# Substitutions in an antibody Fv against a Listeria SH3 domain-containing protein

The surface that this antibody Fv covers on its target, an SH3 domain-containing protein from Listeria, consists of strands bordered by loops. The strands expose tryptophan and isoleucine side chains, while the loops offer charged groups, aromatic rings and accessible backbone. In the starting design, CDR-H2 of the heavy chain (HC) lies across the strands, CDR-H1 meets neighboring loops, and CDR-H3 shares an acidic loop with the light chain (LC).

Target sequence: MNKQYNVKVAHQPTETSPLFVNKNEDLWIGERDGNTGWISCTTKMSGKTGFVPEQILSRASADSKSGTATEDYSARELSVKTGDKVESNRELNGWAWCIDEDGNAGWLPLEKLN

Starting design: VH: QVQLQESGPGLVKPSETLSLTCTVSGFIDLVAEDHWVRQAPGKGLEWLGVIDFMEITRYNTPFTSRLTISVDTSKNQFSLKLSSVTAADTAVYYCARRYEGVIDHWGQGTLVTVSS VL: EIVLTQSPDFQSVTPKEKVTITCRASQSVSTKLHWYQQKPDQSPKLLIKHASTLQSGIPSRFSGSGSGTDFTLTINSLEAEDAATYYCQQSYKLPWTFGQGTKLEIK

Folding the sequences together gives this model.
């Protein structure tokens, strides 16, 4: 059962080619985004870089520079305006994977919802 | 090219669960949303629901209590389960994929008959 | 939810004639209205996307127009192969909906 939200602050993503990774795909692991639970990763296949939740990385140790994704993932963010309605099935690290009324899906920061 | 193929039993007994699988093949570079649409014999098209690879779903209002759409990304498959079927659920079932805001790839369709 | 009403439900037409099919939405769908052709025992085939954009590989005798609530599919100089059922579909708001269909037959 999806959780329903209203957009209280508009969100316009700046990334036009968001990272996508397949389950078990090899990744170069870069720097943490502070204590947010997001970490910069680069795919070995395409060379694209984006933020990935630490919860979906498999690596030998916390300081390893390589690892694998434990599930399919996209860094795509949703573009929304104040007053829009969205539904979500998953929240990680202050963000929600949402679907809007048009059927588009992507991450939205929870602080901009409700 | 992306291709979609429905599979599953063509005959389901009333009150049981209709279960179908859609296998997606071909060149897949982007995250897509996958849809189920049905068409009763001699009738129009009815949108059932959508799922994406992150498993978020939306269902058409009449089906929210009976319909489950799921995805298995390791097999490039998504599936439909419709519980408590009646003769009114007899239809051709299509799986479909959206690109650029519009459904433009359809499976060939599979007829499911609900009959004793 | 958004109801799409097509007109006519059925039309028997002579080859080479111009055919017009309308789709009226119960509320604005902007330009997020699409047209499909379906021949017997076949899957739907996308003809027109986003109200007026012709899908690749579709003959230029097909065209679409409209925005908001009133949309038109036009077939200029009908051919025998155009005998089919035509559906409009909106992608403006979930749940997505289809019109009831317009069946064209050749006289």
């Amino acid at each position: 059962m999806n959780k329903q939200y209203n957009v209280k602050v508009a969100h316009q993503p700046t990334e036009t080619s968001p990272l996508f990774v397949n389950k078990n795909e090899d990744l170069w692991i870069g720097e943490r985004d502070g204590n947010t639970g997001w970490i910069s990763c680069t795919t070995k296949m395409s060379g694209k870089t984006g933020f990935v939740p630490e919860q979906i990385l498999s690596r030998a140790s916390a300081d390893s520079k390589s690892g694998t994704a434990t599930e399919d993932y996209s860094a795509r963010e949703l573009s929304v305006k104040t007053g829009d309605k969205v539904e979500s099935n998953r929240e990680l690290n202050g963000w929600a994977w949402c679907i809007d009324e048009d059927g588009n899906a992507g991450w939205l920061p929870l602080e901009k919802l409700n | 090219q992306v291709q979609l193929q429905e599979s599953g039993p063509g005959l389901v007994k009333p009150s049981e669960t209709l279960s179908l699988t859609c296998t997606v093949s071909g060149f897949i570079d982007l995250v897509a949303e996958d849809h189920w649409v049905r068409q009763a014999p001699g009738k129009g098209l009815e949108w059932l629901g959508v799922i994406d690879f992150m498993e978020i779903t939306r269902y058409n209002t009449p089906f929210t209590s009976r319909l489950t759409i799921s995805v298995d990304t390791s097999k490039n498959q998504f599936s439909l389960k419709l519980s408590s079927v009646t003769a009114a659920d007899t239809a051709v079932y299509y799986c479909a994929r959206r690109y650029e805001g519009v459904i433009d790839h359809w499976g060939q369709g599979t007829l499911v008959t609900v009959s004793s | 939810e958004i109801v799409l009403t097509q007109s006519p439900d059925f039309q028997s037409v002579t080859p080479k004639e111009k055919v017009t099919i309308t789709c009226r939405a119960s509320q604005s769908v902007s330009t997020k209205l699409h047209w499909y052709q379906q021949k017997p025992d076949q899957s739907p085939k996308l003809l027109i996307k986003h109200a007026s954009t012709l899908q690749s590989g579709i003959p230029s005798r097909f065209s679409g127009s409209g925005s908001g609530t009133d949309f038109t599919l036009t077939i200029n100089s009908l051919e025998a192969e155009d005998a089919a059922t035509y559906y409009c579909q909106q992608s403006y708001k979930l749940p997505w909906t289809f019109g009831q269909g317009t069946k064209l037959e050749i006289k």

All structures here, and all judgments of stronger, weaker or unchanged binding, are computed rather than measured. Numbering is sequential along each chain and follows no antibody scheme. Binder residues carry the prefix HC or LC, and all others belong to the target. Each candidate is made from, and compared with, the best design so far, called the parent.

## CDR-H2 and the contacts around it

Candidate 1 carries HC V31G/I56L. In the parent, HC Val31 of CDR-H1 touches Phe20 and Arg76, and HC Ile56 of CDR-H2 rests on the strand residues Ser88, Asn89, Trp97, Cys98 and Ile99. Predicted binding is essentially unchanged, and the parent is kept. HC Leu56 covers the same patch, suggesting that either aliphatic shape fits. HC Gly31 makes a backbone hydrogen bond to Arg76, and salt bridges appear from HC Glu33 to Arg76 and from LC Lys93 to Glu101.

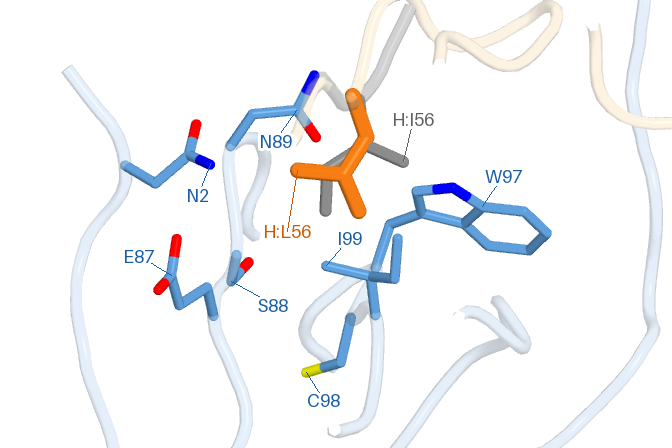
HC I56L, with the old side chain in gray, the new one in orange, and target residues including Asn89, Trp97 and Ile99 in blue. Here and below, any dashes link polar atoms that lie close in one sampled model; the text follows the consensus of the predictions, so the two can differ.

Candidate 2 combines HC E55Q/R98I with LC W96Y. HC Arg98, in CDR-H3, hydrogen-bonds to Asn104 and the backbone of Asp102 and Gly103, whereas HC Glu55 only grazes Asn89 and LC Trp96 only grazes Asp102. The predicted effect is strongly negative, and the Fv cannot be placed reliably. Isoleucine lacks arginine's side-chain donors, a plausible cause, although the three substitutions are not separated here.

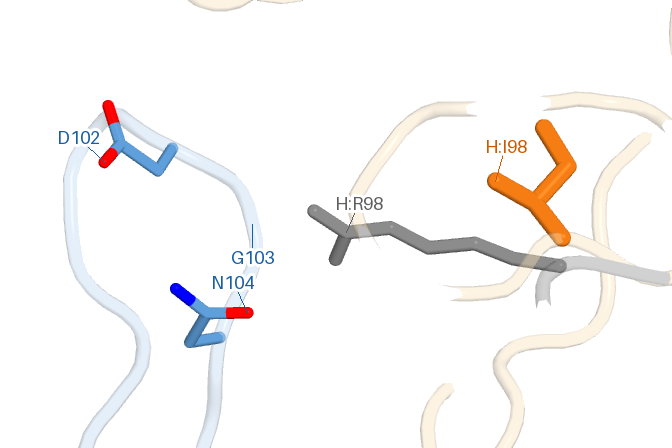
HC R98I laid onto the parent's pose, beside target Asp102, Gly103 and Asn104.

In candidate 3, HC I56H alters the isoleucine on the strand patch, and LC K93R alters a CDR-L3 lysine lying against Glu101. The modelled interaction gets much weaker, with no dependable structure for the complex. Since arginine preserves the lysine's charge, the likelier difficulty is a flat, polar histidine beside Trp97 and Ile99.

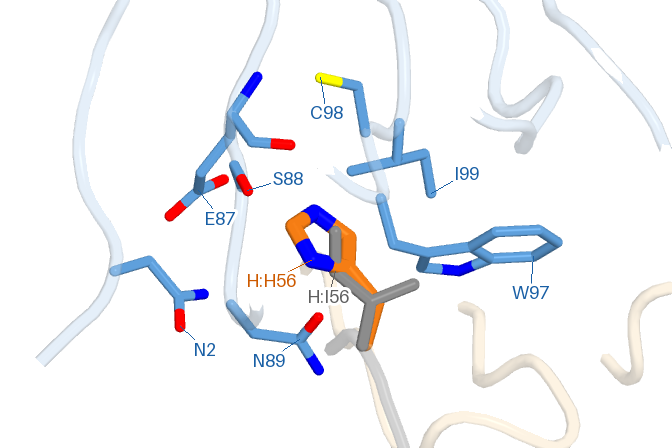
HC I56H with target Ser88, Asn89, Trp97, Cys98 and Ile99.

Candidate 4 joins HC M54I/R98N to LC W96R. HC Met54 lies against Trp97 and Trp107 and makes a backbone hydrogen bond to Asn89, while HC Arg98 and, marginally, LC Trp96 meet the acidic loop. The result is a large predicted loss, and the binding geometry is uncertain. A branched isoleucine may fit the tryptophans less well, or asparagine may be too short to reach the loop, but no single substitution can be blamed.

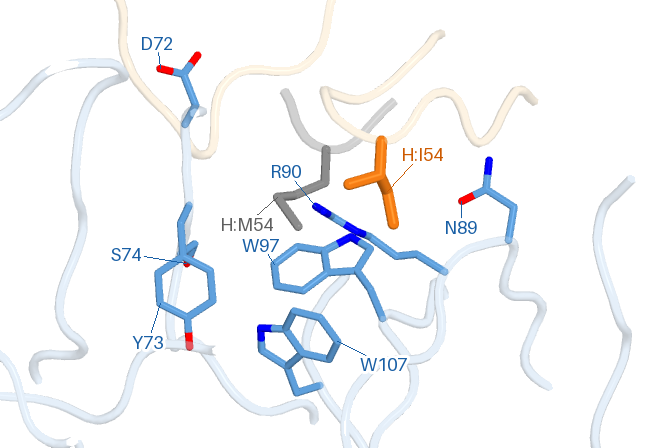
HC M54I near target Asn89, Trp97 and Trp107.

Candidate 5 introduces HC F53W/R58L and LC K32N. HC Phe53 contacts Phe20, Asp72, Tyr73, Ser74 and Trp97. HC Arg58 lies along Ile99 and forms a salt bridge with Glu87, and LC Lys32 forms another with Asp102. The combination is computed to be highly unfavorable and yields no trustworthy placement. Removing two charges that complement the target could explain this, as could crowding by the larger ring.

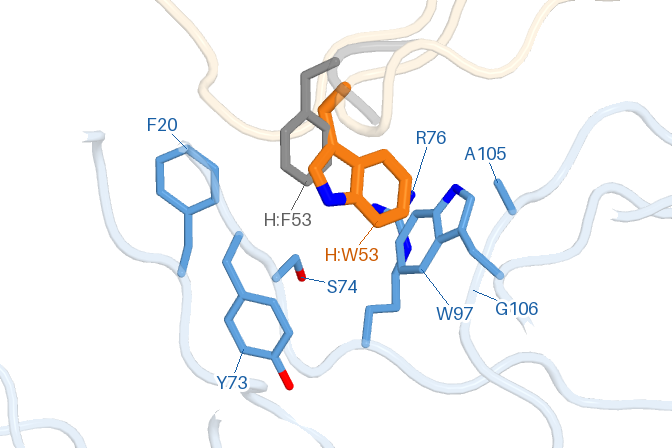
HC F53W superimposed on the parent's pose, with target Phe20, Tyr73, Ser74 and Trp97.

## The acidic loop

Candidate 6 has only LC K93H, at the lysine that touches Glu101. The predicted effect is neutral, so the parent stays. Histidine touches Glu101 too, which suggests that this contact does not depend on a full positive charge.

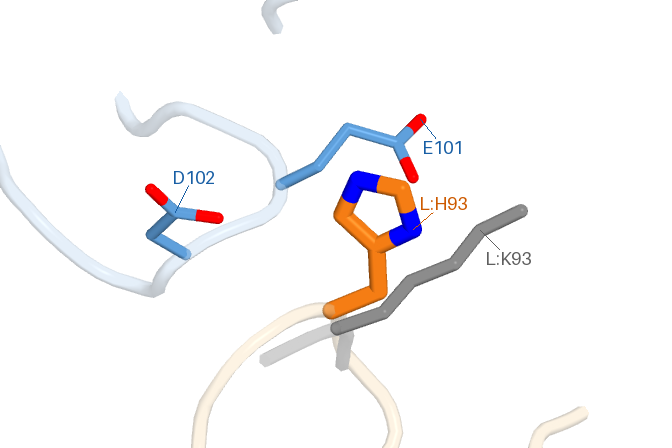
LC K93H next to target Glu101 and Asp102.

Candidate 7, HC V31G/R98Y, replaces the valine touching Phe20 and Arg76 and the arginine bonded to the acidic loop. It underperforms severely in silico, leaving the orientation of the Fv unresolved. Because HC V31G was tolerated in candidate 1, suspicion falls on HC R98Y. A single neutral hydroxyl probably cannot stand in for the several donors of a guanidinium group.

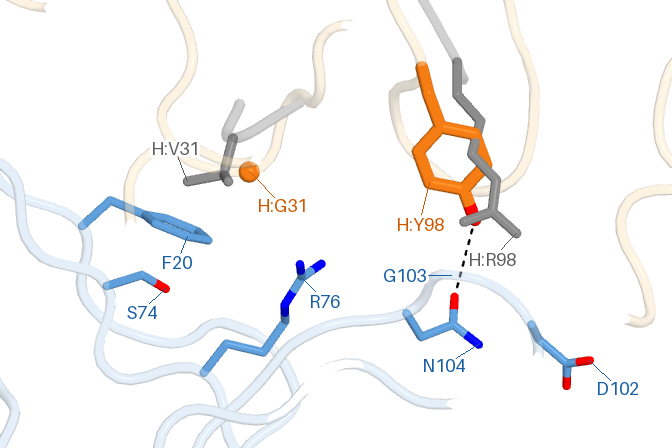
HC V31G/R98Y with target Phe20, Arg76, Asp102, Gly103 and Asn104.

## The neighborhood of target Trp97

Candidate 8 makes the substitution HC D52F, at a CDR-H2 aspartate that hydrogen-bonds to Trp97. A large predicted loss follows, and no reliable complex emerges. Phenylalanine cannot accept that bond and needs much more room, and both differences may matter.

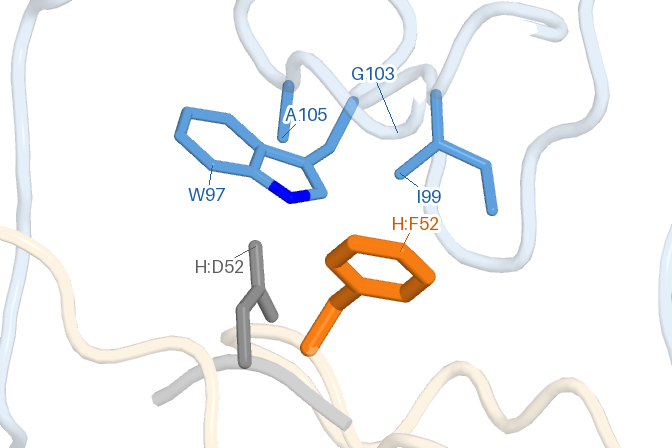
HC D52F among target Trp97, Ile99, Gly103 and Ala105.

Candidate 9, HC F53Y, adds a hydroxyl to the ring that touches Phe20, Trp97 and the stretch from Asp72 to Ser74. The modelled interaction becomes far weaker, and the structure is too uncertain to show why. One reading, consistent with the tryptophan in candidate 5, is that the site accepts nothing larger than phenylalanine. Burying an unpaired hydroxyl could add to the cost.

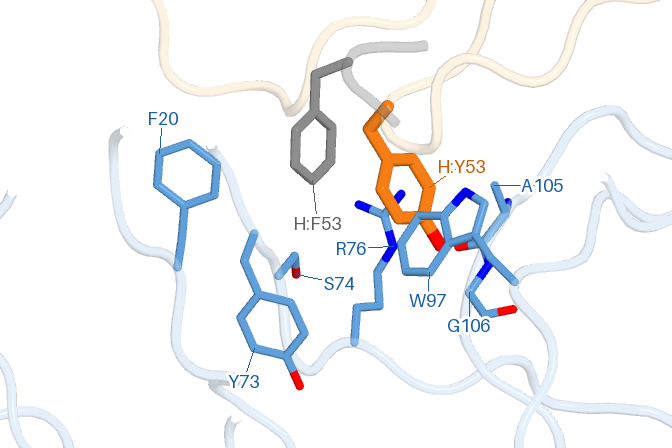
HC F53Y laid onto the parent's pose, near target Phe20, Tyr73, Ser74 and Trp97.

Candidate 10, HC F53L/I56L/R98E, changes that same ring, the isoleucine on the strands and the arginine at the acidic loop. It is computed to be very unfavorable, with no well-defined binding mode. HC I56L was tolerated earlier, and the effect of HC F53L is unknown. The charge reversal is the leading suspect, since glutamate donates no side-chain hydrogen bonds and should be repelled by Glu101 and Asp102.

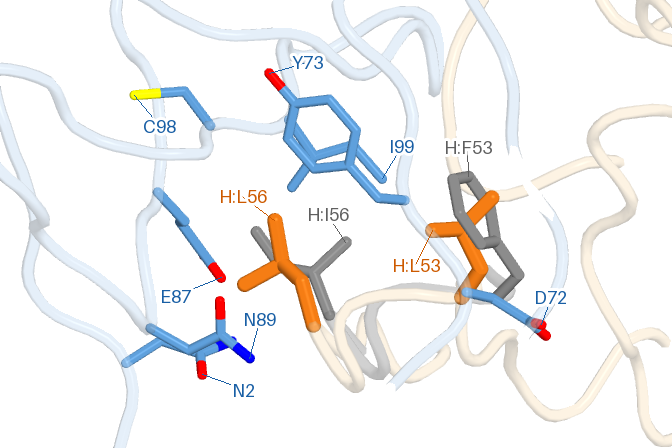
HC F53L/I56L with target Asp72, Tyr73, Asn89, Cys98 and Ile99.

## Where CDR-L3 and CDR-H2 meet the target

Candidate 11 carries LC W96Y alone, at the CDR-L3 tryptophan that makes only glancing contact with Asp102. The predicted effect is positive, and this candidate becomes the parent. LC Tyr96 hydrogen-bonds to the backbone of Asp102, apparently because its hydroxyl reaches a partner that the indole does not. The loss in candidate 2 therefore probably arose from the HC substitutions.

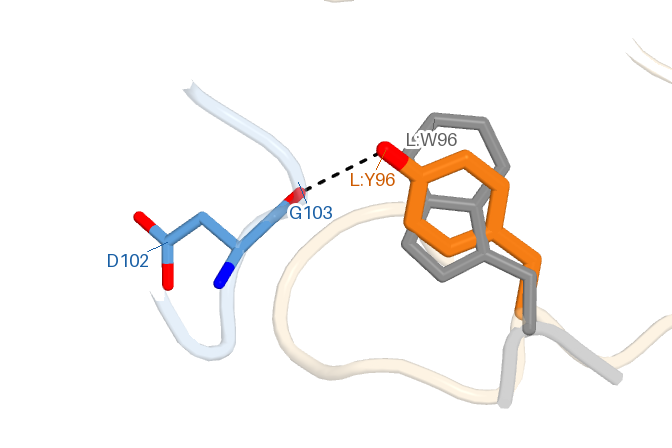
LC W96Y beside target Asp102 and Gly103.

In candidate 12, HC D52E lengthens the aspartate bonded to Trp97 by one methylene. It greatly underperforms the parent in silico. HC Glu52 keeps the hydrogen bond and also lies against Trp97 and Ala105, so the contacts do not explain the loss. Together with candidate 8, the result suggests a space suited to a short side chain.

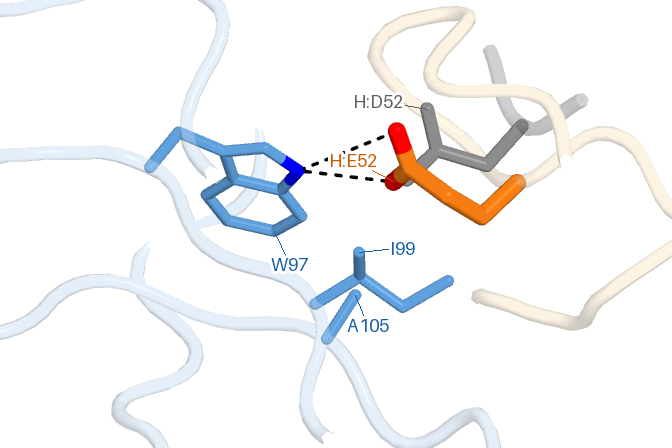
HC D52E with target Trp97, Ile99 and Ala105.

## The loops around target Phe20

Candidate 13 brings HC L30K/V31G to CDR-H1. HC Leu30 contacts Phe20 and Asp72, and in the current parent HC Val31 touches Arg76 and makes a backbone hydrogen bond to it. The modelled interaction gets stronger, and both substitutions are carried forward. HC Lys30 stays against Phe20 and adds a hydrogen bond to Asn22, while HC Gly31 retains the backbone bond. Nearby, HC Met54 gains contact with Tyr73 and Ser74, HC Thr73 settles against Asp72, and HC Phe53 leaves Trp97. Lysine's hydrocarbon stem and polar tip plausibly suit this mixed surface, though its contribution is not isolated.

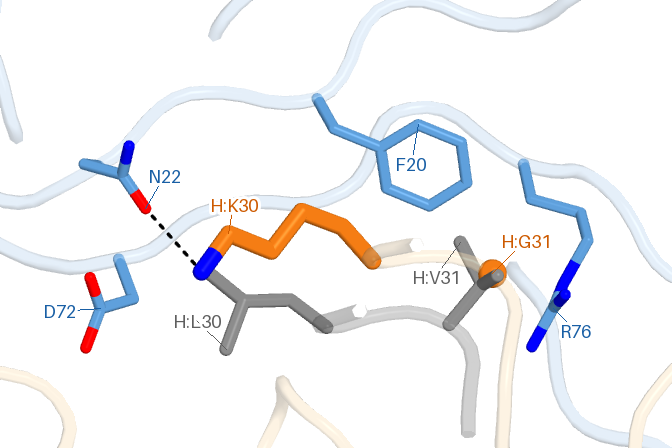
HC L30K/V31G with target Phe20, Asn22, Asp72 and Arg76.

Candidate 14 is HC D34Y/V50M/F53V. HC Asp34 has no persistent contact with the target, HC Val50 scarcely reaches Ile99, and HC Phe53 now touches Phe20, Asp72 and Tyr73. The set is computed to be favorable and gives the new parent. HC Met50 rests against Ile99, while neither HC Tyr34 nor HC Val53 engages the target steadily. Methionine's longer reach may help, as may relief of crowding at HC position 53, but the credit cannot be divided. In this combination the phenyl ring is dispensable.

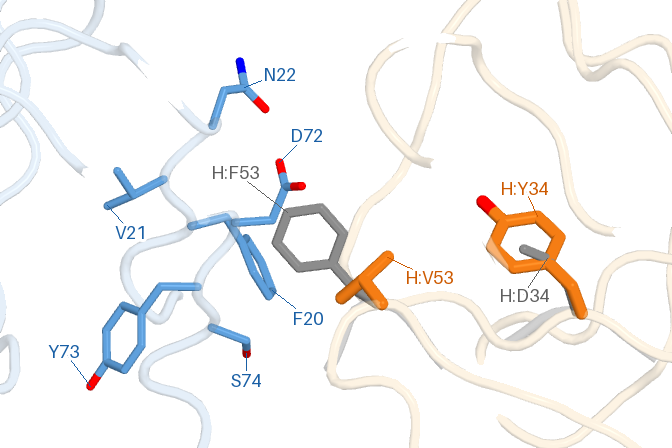
HC D34Y/F53V with target Phe20, Asn22, Asp72 and Tyr73.

## The strand face and its borders

Candidate 15 carries HC D52F/T57S. HC Asp52 both touches and hydrogen-bonds to Trp97, and HC Thr57 makes a backbone hydrogen bond to Asn2. The predicted loss is large. HC Phe52 contacts Arg76, Trp97 and Ala105 without the hydrogen bond, HC Ser57 has no lasting contact, and HC Ile56 loses Ser88. Given candidate 8, the phenylalanine is the likely cause, its added surface being a poor exchange for a compact polar interaction.

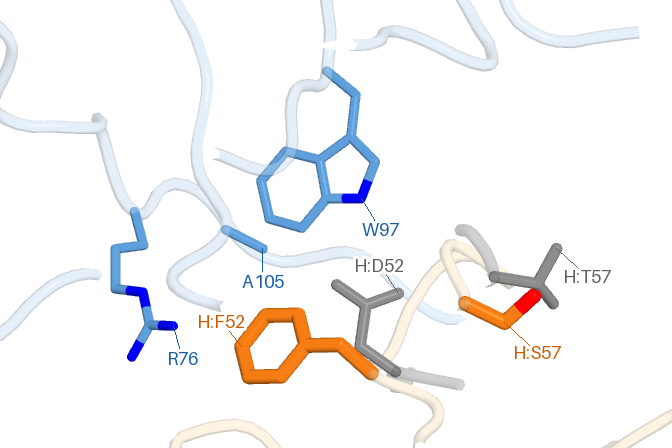
HC D52F/T57S with target Arg76, Trp97 and Ala105.

Candidate 16 isolates HC I56L, at the isoleucine spanning Ser88, Asn89, Trp97, Cys98 and Ile99. It performs on a par with the parent in silico and is not adopted. Leucine keeps all of these contacts except Ser88, supporting the view that aliphatic character matters more here than the position of the branch.

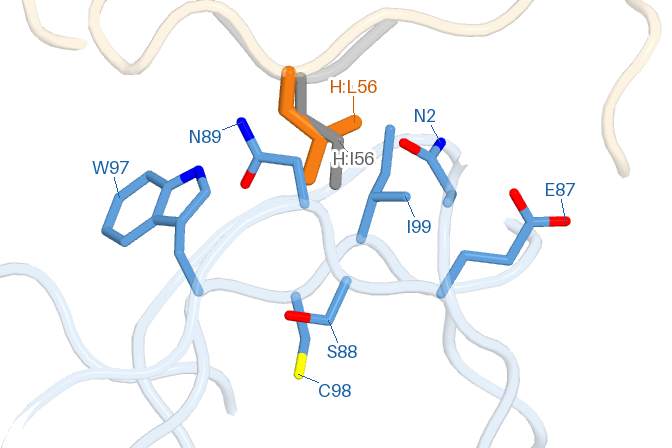
HC I56L beside target Ser88, Asn89, Trp97, Cys98 and Ile99.

Candidate 17, HC R58N, replaces the arginine that pairs with Glu87 and lies along Ile99. The predicted effect is sharply negative, and the Fv has no clear position on the target. Short, neutral asparagine probably supplies neither the salt bridge nor the nonpolar contact. Loss of this arginine may also have contributed in candidate 5.

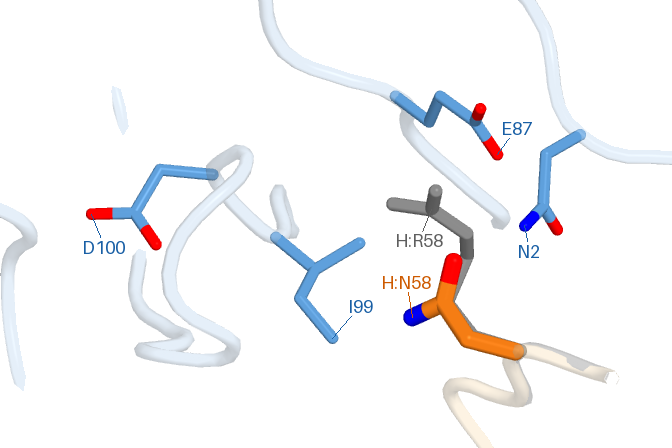
HC R58N overlaid on the parent's pose, with target Asn2, Glu87, Ile99 and Asp100.

Candidate 18 combines HC G31P/E33A with LC Y96K. HC Gly31 and HC Glu33 hold Arg76 through a backbone hydrogen bond and a salt bridge, respectively, and LC Tyr96 touches Asp102 and bonds to its backbone. The modelled interaction gets much weaker. Both links to Arg76 disappear, as expected when proline removes an amide hydrogen and alanine removes a charge, and HC Lys30 loses Phe20 and Asn22. HC Pro31 and HC Val53 now touch Phe20, and HC Met54 gains a backbone bond to Arg90, evidently without compensating. LC Lys96 keeps the bond to Asp102, so disruption of CDR-H1 seems the likelier cause, although the missing tyrosine ring may count too.

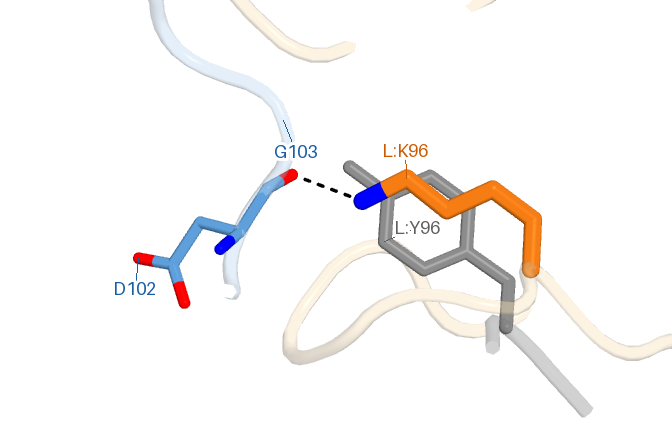
LC Y96K next to target Asp102 and Gly103.

## The interface as a whole

The best design is candidate 14, which far outperforms the starting design in silico. It carries HC L30K/V31G/D34Y/V50M/F53V and LC W96Y, and its interface is predicted with confidence.

Final design: VH: QVQLQESGPGLVKPSETLSLTCTVSGFIDKGAEYHWVRQAPGKGLEWLGMIDVMEITRYNTPFTSRLTISVDTSKNQFSLKLSSVTAADTAVYYCARRYEGVIDHWGQGTLVTVSS VL: EIVLTQSPDFQSVTPKEKVTITCRASQSVSTKLHWYQQKPDQSPKLLIKHASTLQSGIPSRFSGSGSGTDFTLTINSLEAEDAATYYCQQSYKLPYTFGQGTKLEIK

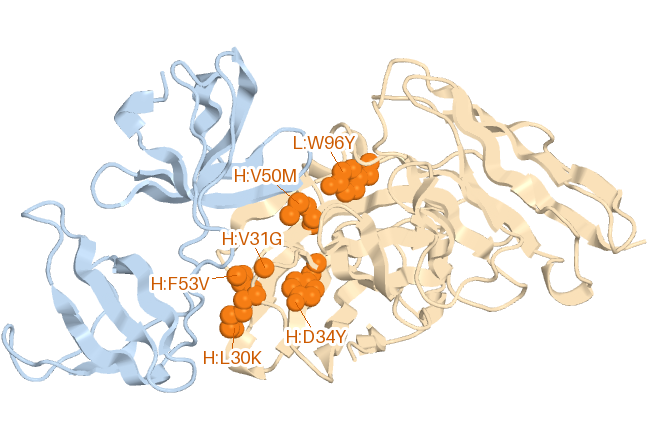
The final complex, with the target in pale blue, the binder in pale orange and side chains that differ from the start as orange spheres.

On the strand face, the predictions favor nonpolar side chains held between specific polar contacts. HC Met50 meets Ile99, HC Met54 meets Trp97 and Trp107, and HC position 56 takes isoleucine or leucine. The clearest preferences, each supported by a single substitution, are for a short aspartate at HC position 52 facing Trp97 and an arginine at HC position 58 facing Glu87.

At the acidic loop, they favor positive charge and hydrogen-bond donors: HC Arg98, LC Lys32 and LC Tyr96. Of these, only the tyrosine's benefit is isolated, although every candidate lacking HC Arg98 shows a large predicted loss. LC Leu94 adds a backbone bond to Glu101, and LC position 93 accepts lysine or histidine. In CDR-H1, the favored arrangement has HC Lys30 touching Phe20, bonding to Asn22 and pairing with Asp72, while the HC Gly31 backbone and HC Glu33 engage Arg76.

The predictions argue against enlarging HC Asp52, going beyond the size of phenylalanine at HC position 53, or giving up either HC Arg58 or HC Arg98. With less certainty, they also disfavor histidine at HC position 56 and CDR-H1 substitutions that release the target's Arg76.